A phenylalanine on a loop was the most distinctive residue of the site examined on the target, an antitoxin Xre/MbcA/ParS-like toxin-binding domain-containing protein from Sphingobium. Nearby helices offered a mixture of aliphatic and polar side chains, and the binder was a nanobody. All structures and outcomes were computational predictions, and none of the estimated effects on binding has been measured experimentally.

Target sequence: MSILIKRAGRRFDGPYLSSDQIERQGHILELAIARLGSQGAIAFLNGEEPGLGGRPLDIAVKSSSGLEAVKRILEEL

Starting nanobody: QVQLQESGGGLVQAGGSLRLSCAASGSILGMLAMTWYRQAPGKQREWVATMINTGKTYYASSVEGRFTLSRDNAKNTVYLQMNSLKPEDTAVYYCNLWDLSGIYWGQGTQVTVSS

Backbone model:
């Protein structure tokens, strides 16, 4: 919560993202774009997915298991 | 809370070059993707190119080899270098930012390629 507030006005490569979070973010973006195209990737990752407990983008960035869960759903689309 | 400003458009002869800029300002949390679209009069908006957070780039087949994306993180700016321009590249070019804070569009910049 407070991290998001303190990140206002940050650069594109903001210093609060860990290298693992950046890597997971890039990985799920690549897979979603390959499967759905750029617009479809935004709609999927930024939307609500039943059974994930949150936005797919947030789930994938949060943890390795989150990434795998989102990957599995994406592969079935 | 994020504003995008495109610049660098103009009138150029076929075979010429232009560099478009998309500068972001405001409450940026972290770029996920920056995408260029273009729209010619009477046509649907067409995807041109995308750069994702890692710097990896993707191009529409109609522009691949002629257009190149790059970025300057210190300036929160993505560039589209357009070489070997053709009359069919004439359009308003729009940048779109997918940031962790939301999705934002610029106002567009006109590119006109004359024969």
């Amino acid at each position: 919560m407070s991290i998001l507030i303190k990140r206002a006005g940050r650069r594109f490569d903001g210093p609060y993202l860990s290298s693992d979070q950046i890597e997971r973010q890039g990985h799920i973006l690549e897979l979603a774009i390959a499967r759905l195209g750029s617009q479809g990737a935004i709609a999927f990752l930024n939307g609500e997915e039943p059974g994930l407990g949150g936005r797919p983008l947030d789930i994938a960035v949060k943890s390795s298991s989150g990434l795998e869960a989102v990957k599995r759903i994406l592969e079935e689309l | 809370q994020v504003q995008l400003q495109e610049s660098g458009g103009g009138l150029v002869q076929a075979g010429g070059s232009l560099r478009l800029s998309c500068a972001a300002s405001g409450s940026i949390l972290g770029m996920l993707a920056m995408t260029w679209y273009r729209q010619a009069p009477g046509k649907q908006r067409e995807w041109v190119a995308t750069m994702i957070n890692t710097g990896k780039t993707y191009y529409a087949s109609s522009v691949e080899g002629r257009f190149t994306l790059s970025r300057d993180n210190a300036k929160n700016t993505v560039y589209l270098q357009m070489n070997s321009l053709k009359p069919e590249d004439t359009a308003v070019y729009y940048c779109n930012l997918w940031d962790l804070s939301g999705i934002y569009w610029g106002q567009g910049t006109q590119v006109t390629v004359s024969s």

Residues were numbered sequentially along each chain, not by an antibody scheme. In the starting model, target Phe12 lay among binder Ile28, Met31 and Met34 of CDR1, Leu97 of CDR3, and framework Ala24 and Asn76. Its backbone was also hydrogen-bonded to that of Met31. Binder Leu32, Ile52 and Trp98 converged on target Leu29, while CDR2 supplied hydrogen bonds and a salt bridge from binder Lys56 to target Glu30. Each mutant was made from, and compared with, the best design so far, termed the reference.

## Asn53Gly + Ile103His

The mutant Asn53Gly + Ile103His ranked far lower than the starting design. Binder Asn53, in CDR2, had hydrogen-bonded to target Gln25 and the Ile22 backbone, while Ile103 in CDR3 had rested against target Ile42. Glycine cannot make those side-chain bonds, and histidine is more polar than isoleucine. Either change could have been responsible, and the mutant could not be placed reliably on the target.

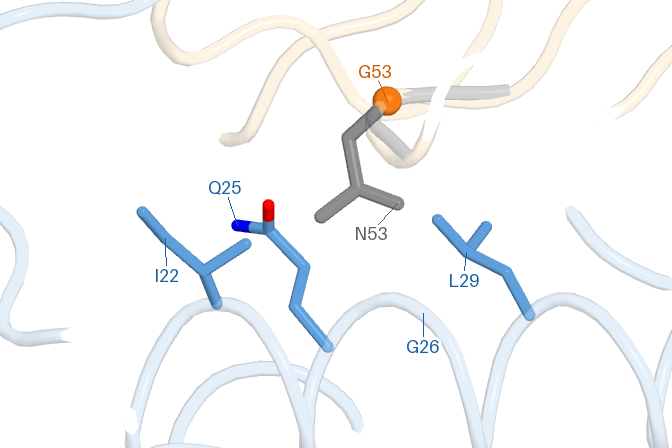
Asn53Gly overlaid on the reference pose near target Ile22 and Gln25, with the old side chain gray, the new residue orange and target residues blue. In every panel, a dashed line is a polar contact in that particular model; the description keeps to bonds found in a majority of the models.

## Leu29Val + Gly30Leu

Leu29Val + Gly30Leu, both in CDR1, caused a large predicted loss and left the binding geometry uncertain. Binder Leu29 had made no consistent target contact, and Gly30 had only grazed target Phe12. Lost contacts therefore explained little, although the changes may have disturbed the shape of the loop.

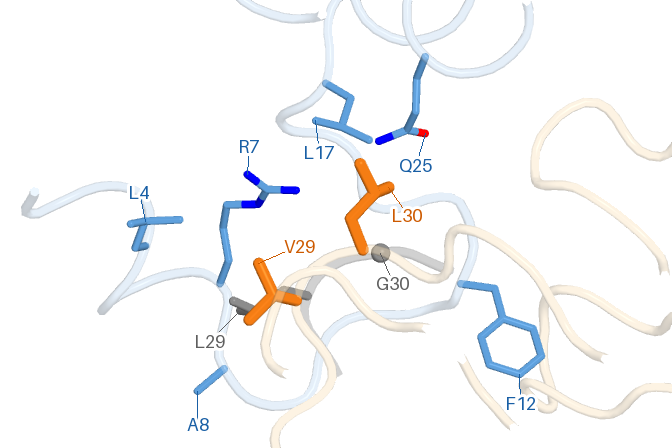
Leu29Val + Gly30Leu overlaid on the reference pose near target Phe12, Leu17 and Gln25.

## Trp98Leu + Ile103Leu

With Trp98Leu + Ile103Leu in CDR3, the modelled interface improved, and this mutant became the reference. Binder Trp98 had contacted target Leu29, Ile42, Leu45 and Asn46. The smaller leucine retained Ile42 and Asn46, while binder position 103 stayed against Ile42.

The nanobody also shifted. Its framework Trp47 reached target Gln39, and binder Arg71 and Val78 gained packing against target Phe12 as Ala24 and Ile28 lost it. Binder Asn53 no longer packed against target Gln25. A smaller hydrophobic side chain may have let the binder settle more favorably, but neither change was tested alone.

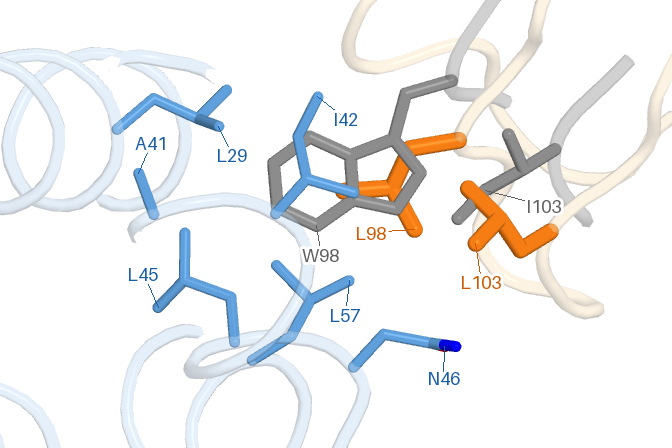
Trp98Leu + Ile103Leu beside target Leu29, Ile42, Leu45 and Asn46.

## Asp99Ser

Asp99Ser made the modelled interaction much weaker. The CDR3 aspartate had been in marginal contact with target Arg55. Serine formed a hydrogen bond to that arginine through its backbone, while binder Arg71 lost its packing against target Phe12. Removing a negative charge near the arginine may have cost more than the new bond supplied.

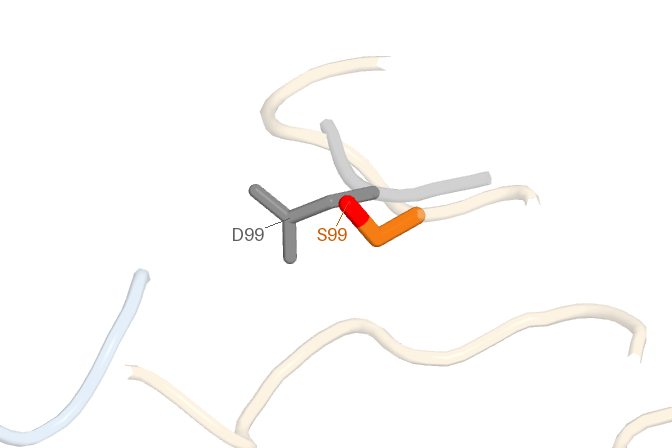
Asp99Ser, with no target residue close enough to be drawn.

## Leu100Gly

Leu100Gly was a far poorer predicted binder than the reference. This CDR3 leucine had lain against target Leu17 and Leu57, with its backbone hydrogen-bonded to target Arg55. The mutant yielded no dependable complex, plausibly because glycine removed the hydrophobic packing that anchored the loop.

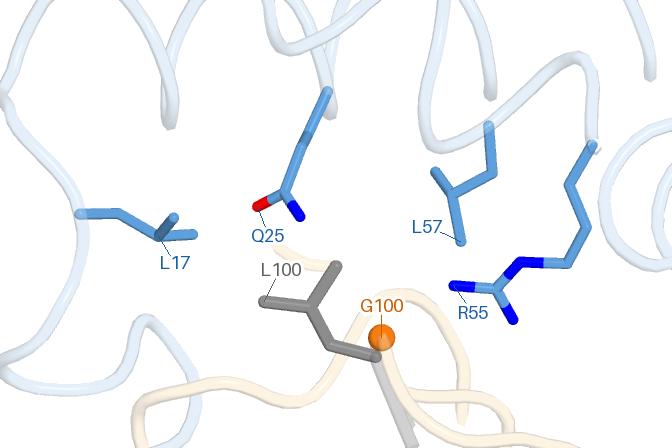
Leu100Gly overlaid on the reference pose near target Leu17, Arg55 and Leu57.

## Met51Val + Gly102Thr

Met51Val + Gly102Thr brought a large predicted loss, and the mutant's position on the target was unresolved. Met51 in CDR2 had only brushed target Phe12, as had Gly102 in CDR3 with target Asn46 and Arg55. Such light contacts did not explain the result. Both new side chains branch close to the backbone and might have strained their loops.

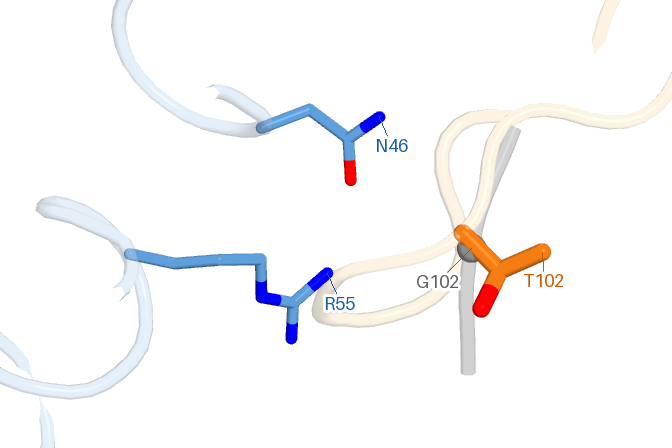
Gly102Thr overlaid on the reference pose near target Asn46 and Arg55.

## Asp99Ser + Gly102Ile

Asp99Ser + Gly102Ile ranked far below the reference, with no reliable bound arrangement. Both CDR3 positions had lain at the fringe of target Arg55. Because Asp99Ser alone had already produced a large predicted loss, this mutant revealed little about isoleucine at position 102.

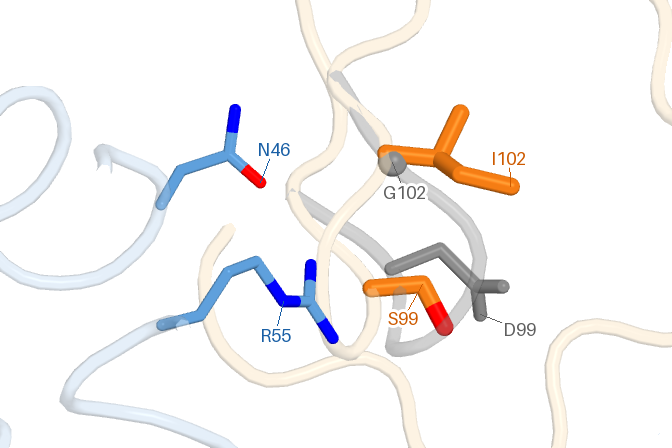
Asp99Ser + Gly102Ile overlaid on the reference pose near target Asn46 and Arg55.

## Thr50Gln + Leu100Glu

With Thr50Gln + Leu100Glu, the modelled interface deteriorated sharply, and no new contacts could be assigned. Thr50 in CDR2 had touched target Ser38 only lightly in the reference, whereas binder Leu100 had packed against target Leu17 and Leu57. A carboxylate would probably suit those leucines poorly, although the longer side chain at position 50 may also have contributed.

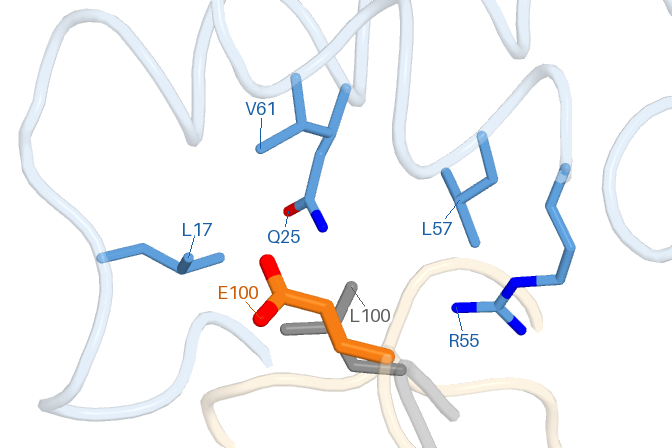
Leu100Glu overlaid on the reference pose near target Leu17, Arg55 and Leu57.

## Leu98Ala

Leu98Ala produced a much poorer predicted binder that could not be positioned with confidence. Binder Leu98 had rested on target Ile42 and Asn46, which a methyl group was probably too short to cover. Although leucine had served in place of tryptophan, the position appeared to need some hydrophobic bulk.

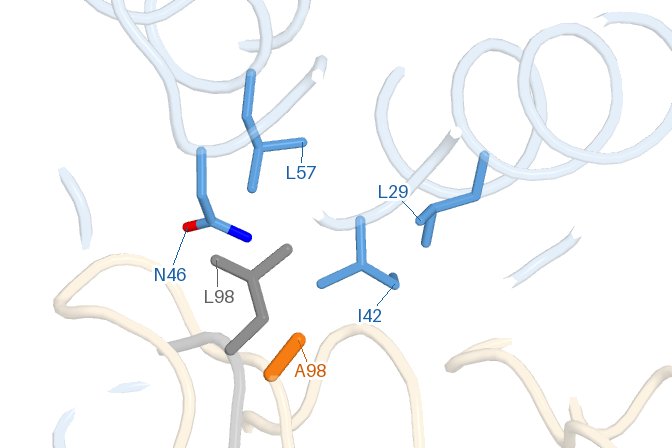
Leu98Ala beside target Leu29, Ile42, Asn46 and Leu57.

## Ala33Asn

Ala33Asn led to a large predicted loss and an ill-defined complex. This CDR1 alanine had made only glancing contact with target Phe12, but it lay between binder Leu32 and Met34, both interface residues. A larger, polar side chain may have been difficult to accommodate without displacing them.

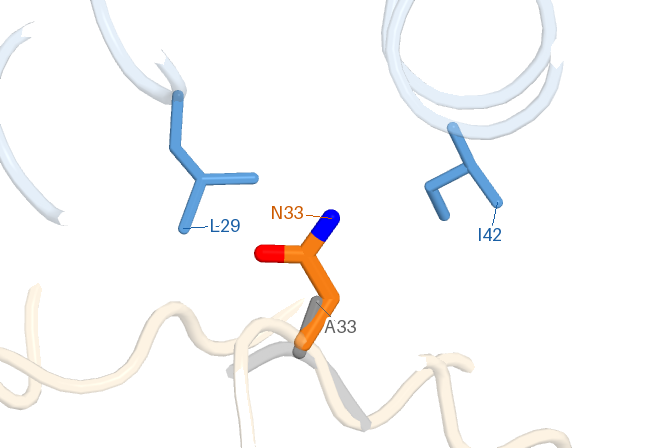
Ala33Asn overlaid on the reference pose near target Leu29 and Ile42.

## Gly102Pro

Gly102Pro ranked far lower, and its binding mode was uncertain. The glycine's faint contacts with target Asn46 and Arg55 offered no clear explanation. CDR3 may have depended on its small size or backbone freedom, an inference consistent with the threonine and isoleucine mutants, though each of those carried another change.

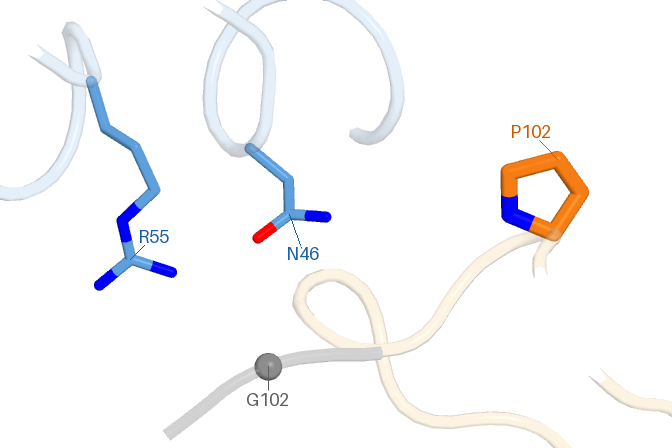
Gly102Pro overlaid on the reference pose near target Asn46 and Arg55.

## Thr35Val + Lys56Asn

After Thr35Val + Lys56Asn, the modelled interaction became far weaker, leaving no trustworthy placement. Thr35 in CDR1 had scarcely reached target Ile42, while Lys56 in CDR2 had lain against target Glu30. Asparagine lacks the reach and positive charge that suit a glutamate, and valine lacks threonine's hydroxyl. Their effects could not be separated.

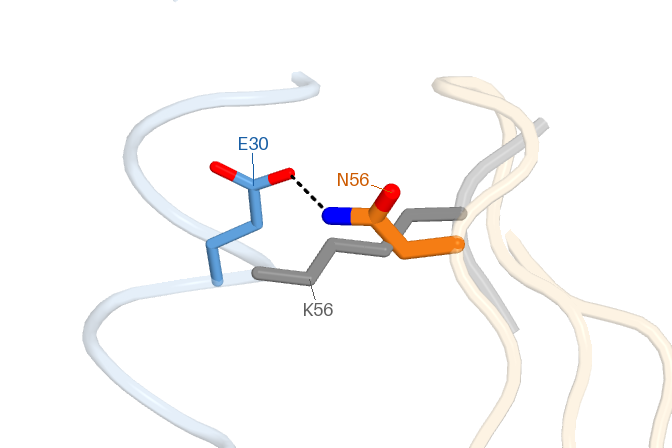
Lys56Asn beside target Glu30.

## Leu103Arg

Leu103Arg was a much poorer predicted binder, with no settled orientation on the target. Binder Leu103 had made a nonpolar contact with target Ile42. A long, charged side chain was presumably a poor match for that aliphatic surface.

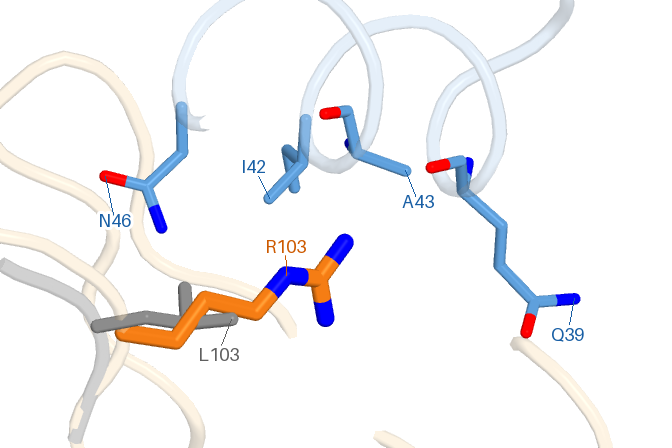
Leu103Arg overlaid on the reference pose near target Gln39, Ile42 and Asn46.

## Leu100Ala

Leu100Ala caused the modelled interface to deteriorate severely, and the complex was poorly defined. Alanine could in principle have kept the backbone hydrogen bond to target Arg55, but offered little to target Leu17 and Leu57. Together with Leu100Gly, this suggested that the leucine side chain itself mattered, beyond any flexibility that glycine had introduced.

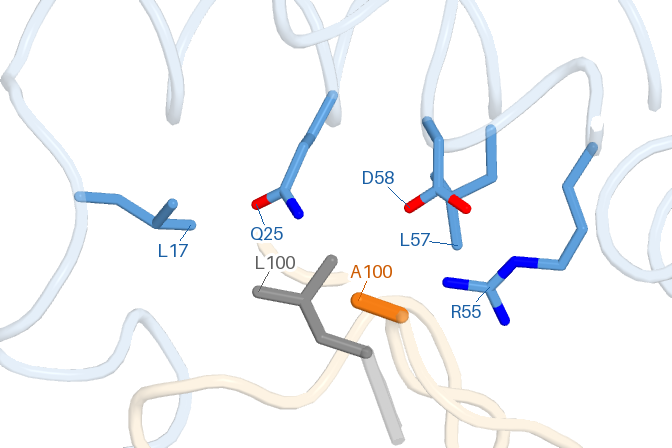
Leu100Ala overlaid on the reference pose near target Leu17, Arg55 and Leu57.

## Gly30Leu

On its own, Gly30Leu gave a large predicted loss and no credible bound model. In this reference the CDR1 glycine had just skimmed target Gly14. Leucine may have crowded the target loop or distorted CDR1, and either effect could also have accounted for the earlier result with Leu29Val + Gly30Leu.

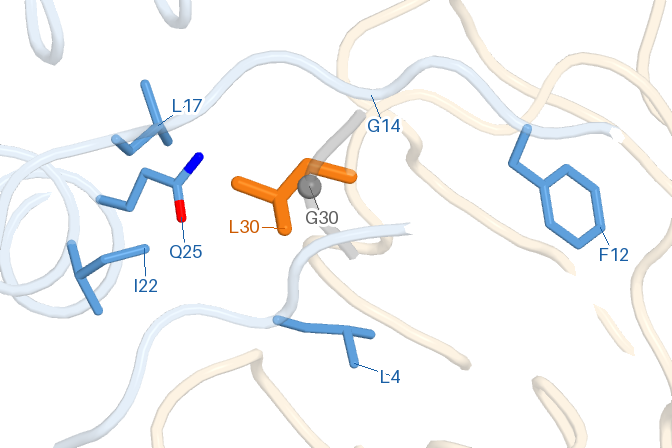
Gly30Leu beside target Phe12, Gly14 and Leu17.

## Gly26Ser

Gly26Ser ranked far beneath the reference and could not be placed reliably. Binder Gly26 had no persistent contact with the target, so the contacts did not explain the loss. The start of CDR1 may have required a backbone conformation most accessible to glycine.

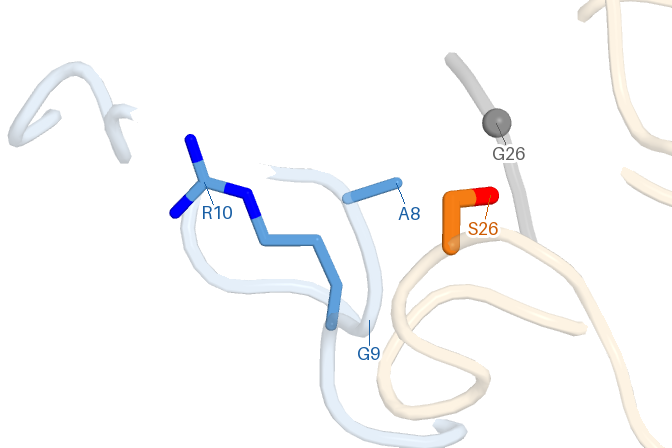
Gly26Ser overlaid on the reference pose near target Ala8, Gly9 and Arg10.

## Leu32Thr

Leu32Thr gave a large predicted gain and became the reference, retaining Trp98Leu + Ile103Leu. The CDR1 leucine had packed against target Gln25, Leu29 and Leu57. Threonine preserved that packing and added a hydrogen bond to Gln25. With both a methyl and a hydroxyl group, it appeared well suited to a patch where an amide adjoined hydrophobic side chains.

Elsewhere, binder Asn53 regained its packing against target Gln25, binder Lys56 its salt bridge with target Glu30, and binder Asn76 its hydrogen bond to the target Phe12 backbone. Packing was lost between binder Arg71 and target Phe12, and between binder Leu103 and target Ile42. The benefit may therefore have reflected adjustments across the interface as well as the new bond.

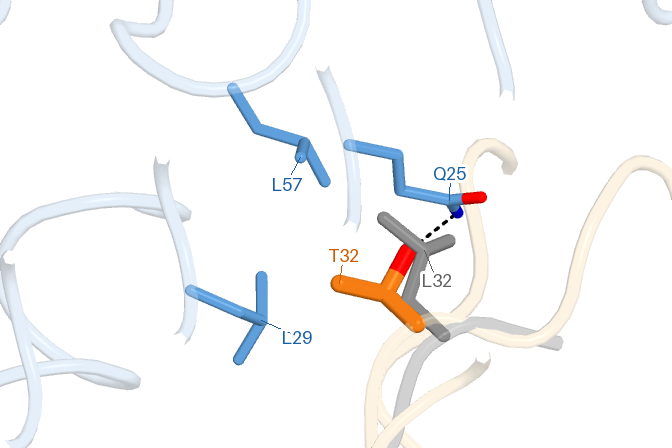
Leu32Thr beside target Gln25, Leu29 and Leu57.

## Gly26Gln + Thr35His

Gly26Gln + Thr35His made the modelled interaction much weaker and its geometry uncertain. Binder Gly26 had lacked a stable target contact, and Thr35 had only grazed target Ile42. The Gly26Ser result suggested that losing the glycine could have sufficed, although a bulky histidine may also have fitted poorly.

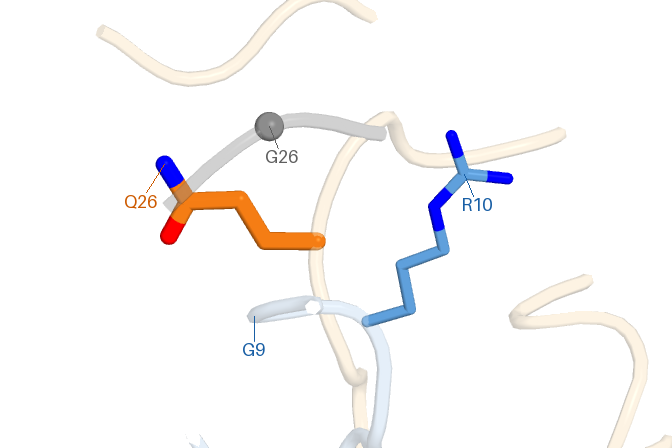
Gly26Gln overlaid on the reference pose near target Gly9 and Arg10.

## Ile52Val + Asp99Leu

Ile52Val + Asp99Leu ranked far lower than the reference. Ile52 in CDR2 had spanned target Leu29 and Glu30, whereas the shorter valine reached only Leu29. Binder position 99 stayed in marginal contact with target Arg55 and Leu57 but lost its charge, as it had in Asp99Ser.

The nanobody moved, and its Met31 lost both the backbone hydrogen bond and the packing with target Phe12. Binder Lys56 also ceased to pack against target Glu30. These losses offered a plausible explanation, but could not be assigned to either change alone.

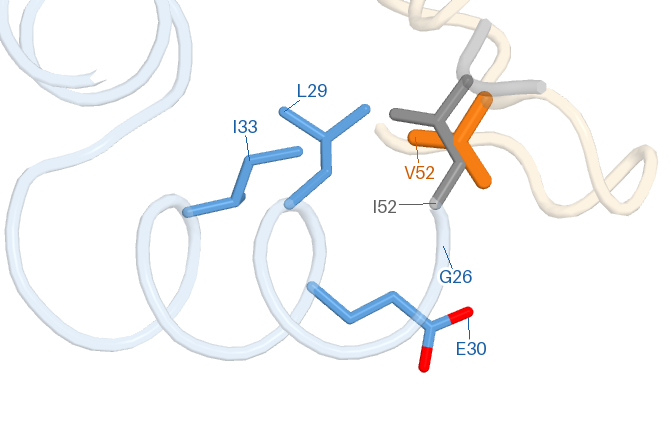
Ile52Val beside target Leu29, Glu30 and Ile33.

## The resulting design and the preferences of the site

The best design overall carried Leu32Thr + Trp98Leu + Ile103Leu. It ranked far higher than the starting nanobody, and its interface was predicted with confidence.

Final nanobody: QVQLQESGGGLVQAGGSLRLSCAASGSILGMTAMTWYRQAPGKQREWVATMINTGKTYYASSVEGRFTLSRDNAKNTVYLQMNSLKPEDTAVYYCNLLDLSGLYWGQGTQVTVSS

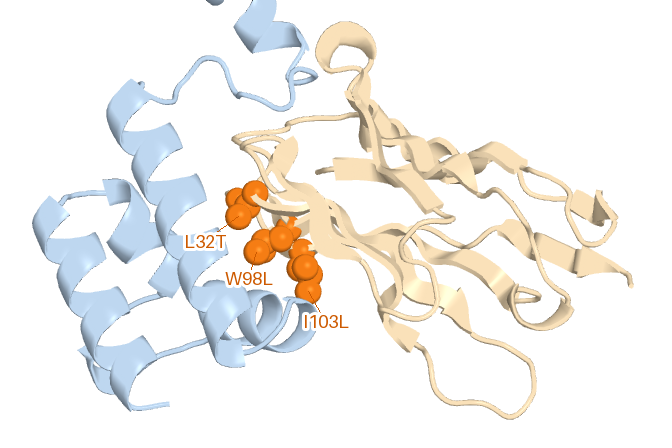
The whole final complex, with the target pale blue, the binder pale orange and the side chains that differ from the start as orange spheres.

The predictions favored a binder that enclosed target Phe12 with both CDR1 and framework residues. In the final model these were Ala24, Met31, Met34, Asn73, Asn76 and Val78, with Met31 and Asn76 also hydrogen-bonding to its backbone. Target Gln25 was best served by polar partners, threonine at binder position 32 and asparagine at 53. Further along the helical surface, binder Ile52 covered target Leu29 and Glu30, Lys56 paired with that glutamate, and Tyr58 met target Ile33. Binder Tyr37, Trp47 and Thr50 engaged the patch formed by target Ser38 and Gln39.

In CDR3, the models favored medium-sized aliphatic side chains: leucine at 98 against target Ile42, Asn46 and Leu57, and leucine at 100 against target Leu17 and Leu57. They disfavored truncating either leucine, placing arginine at binder position 103 or asparagine at 33, and removing the aspartate at 99. They also favored keeping binder Gly26, Gly30 and Gly102, which made little or no contact with the target but may have allowed the loops to present the side chains that did.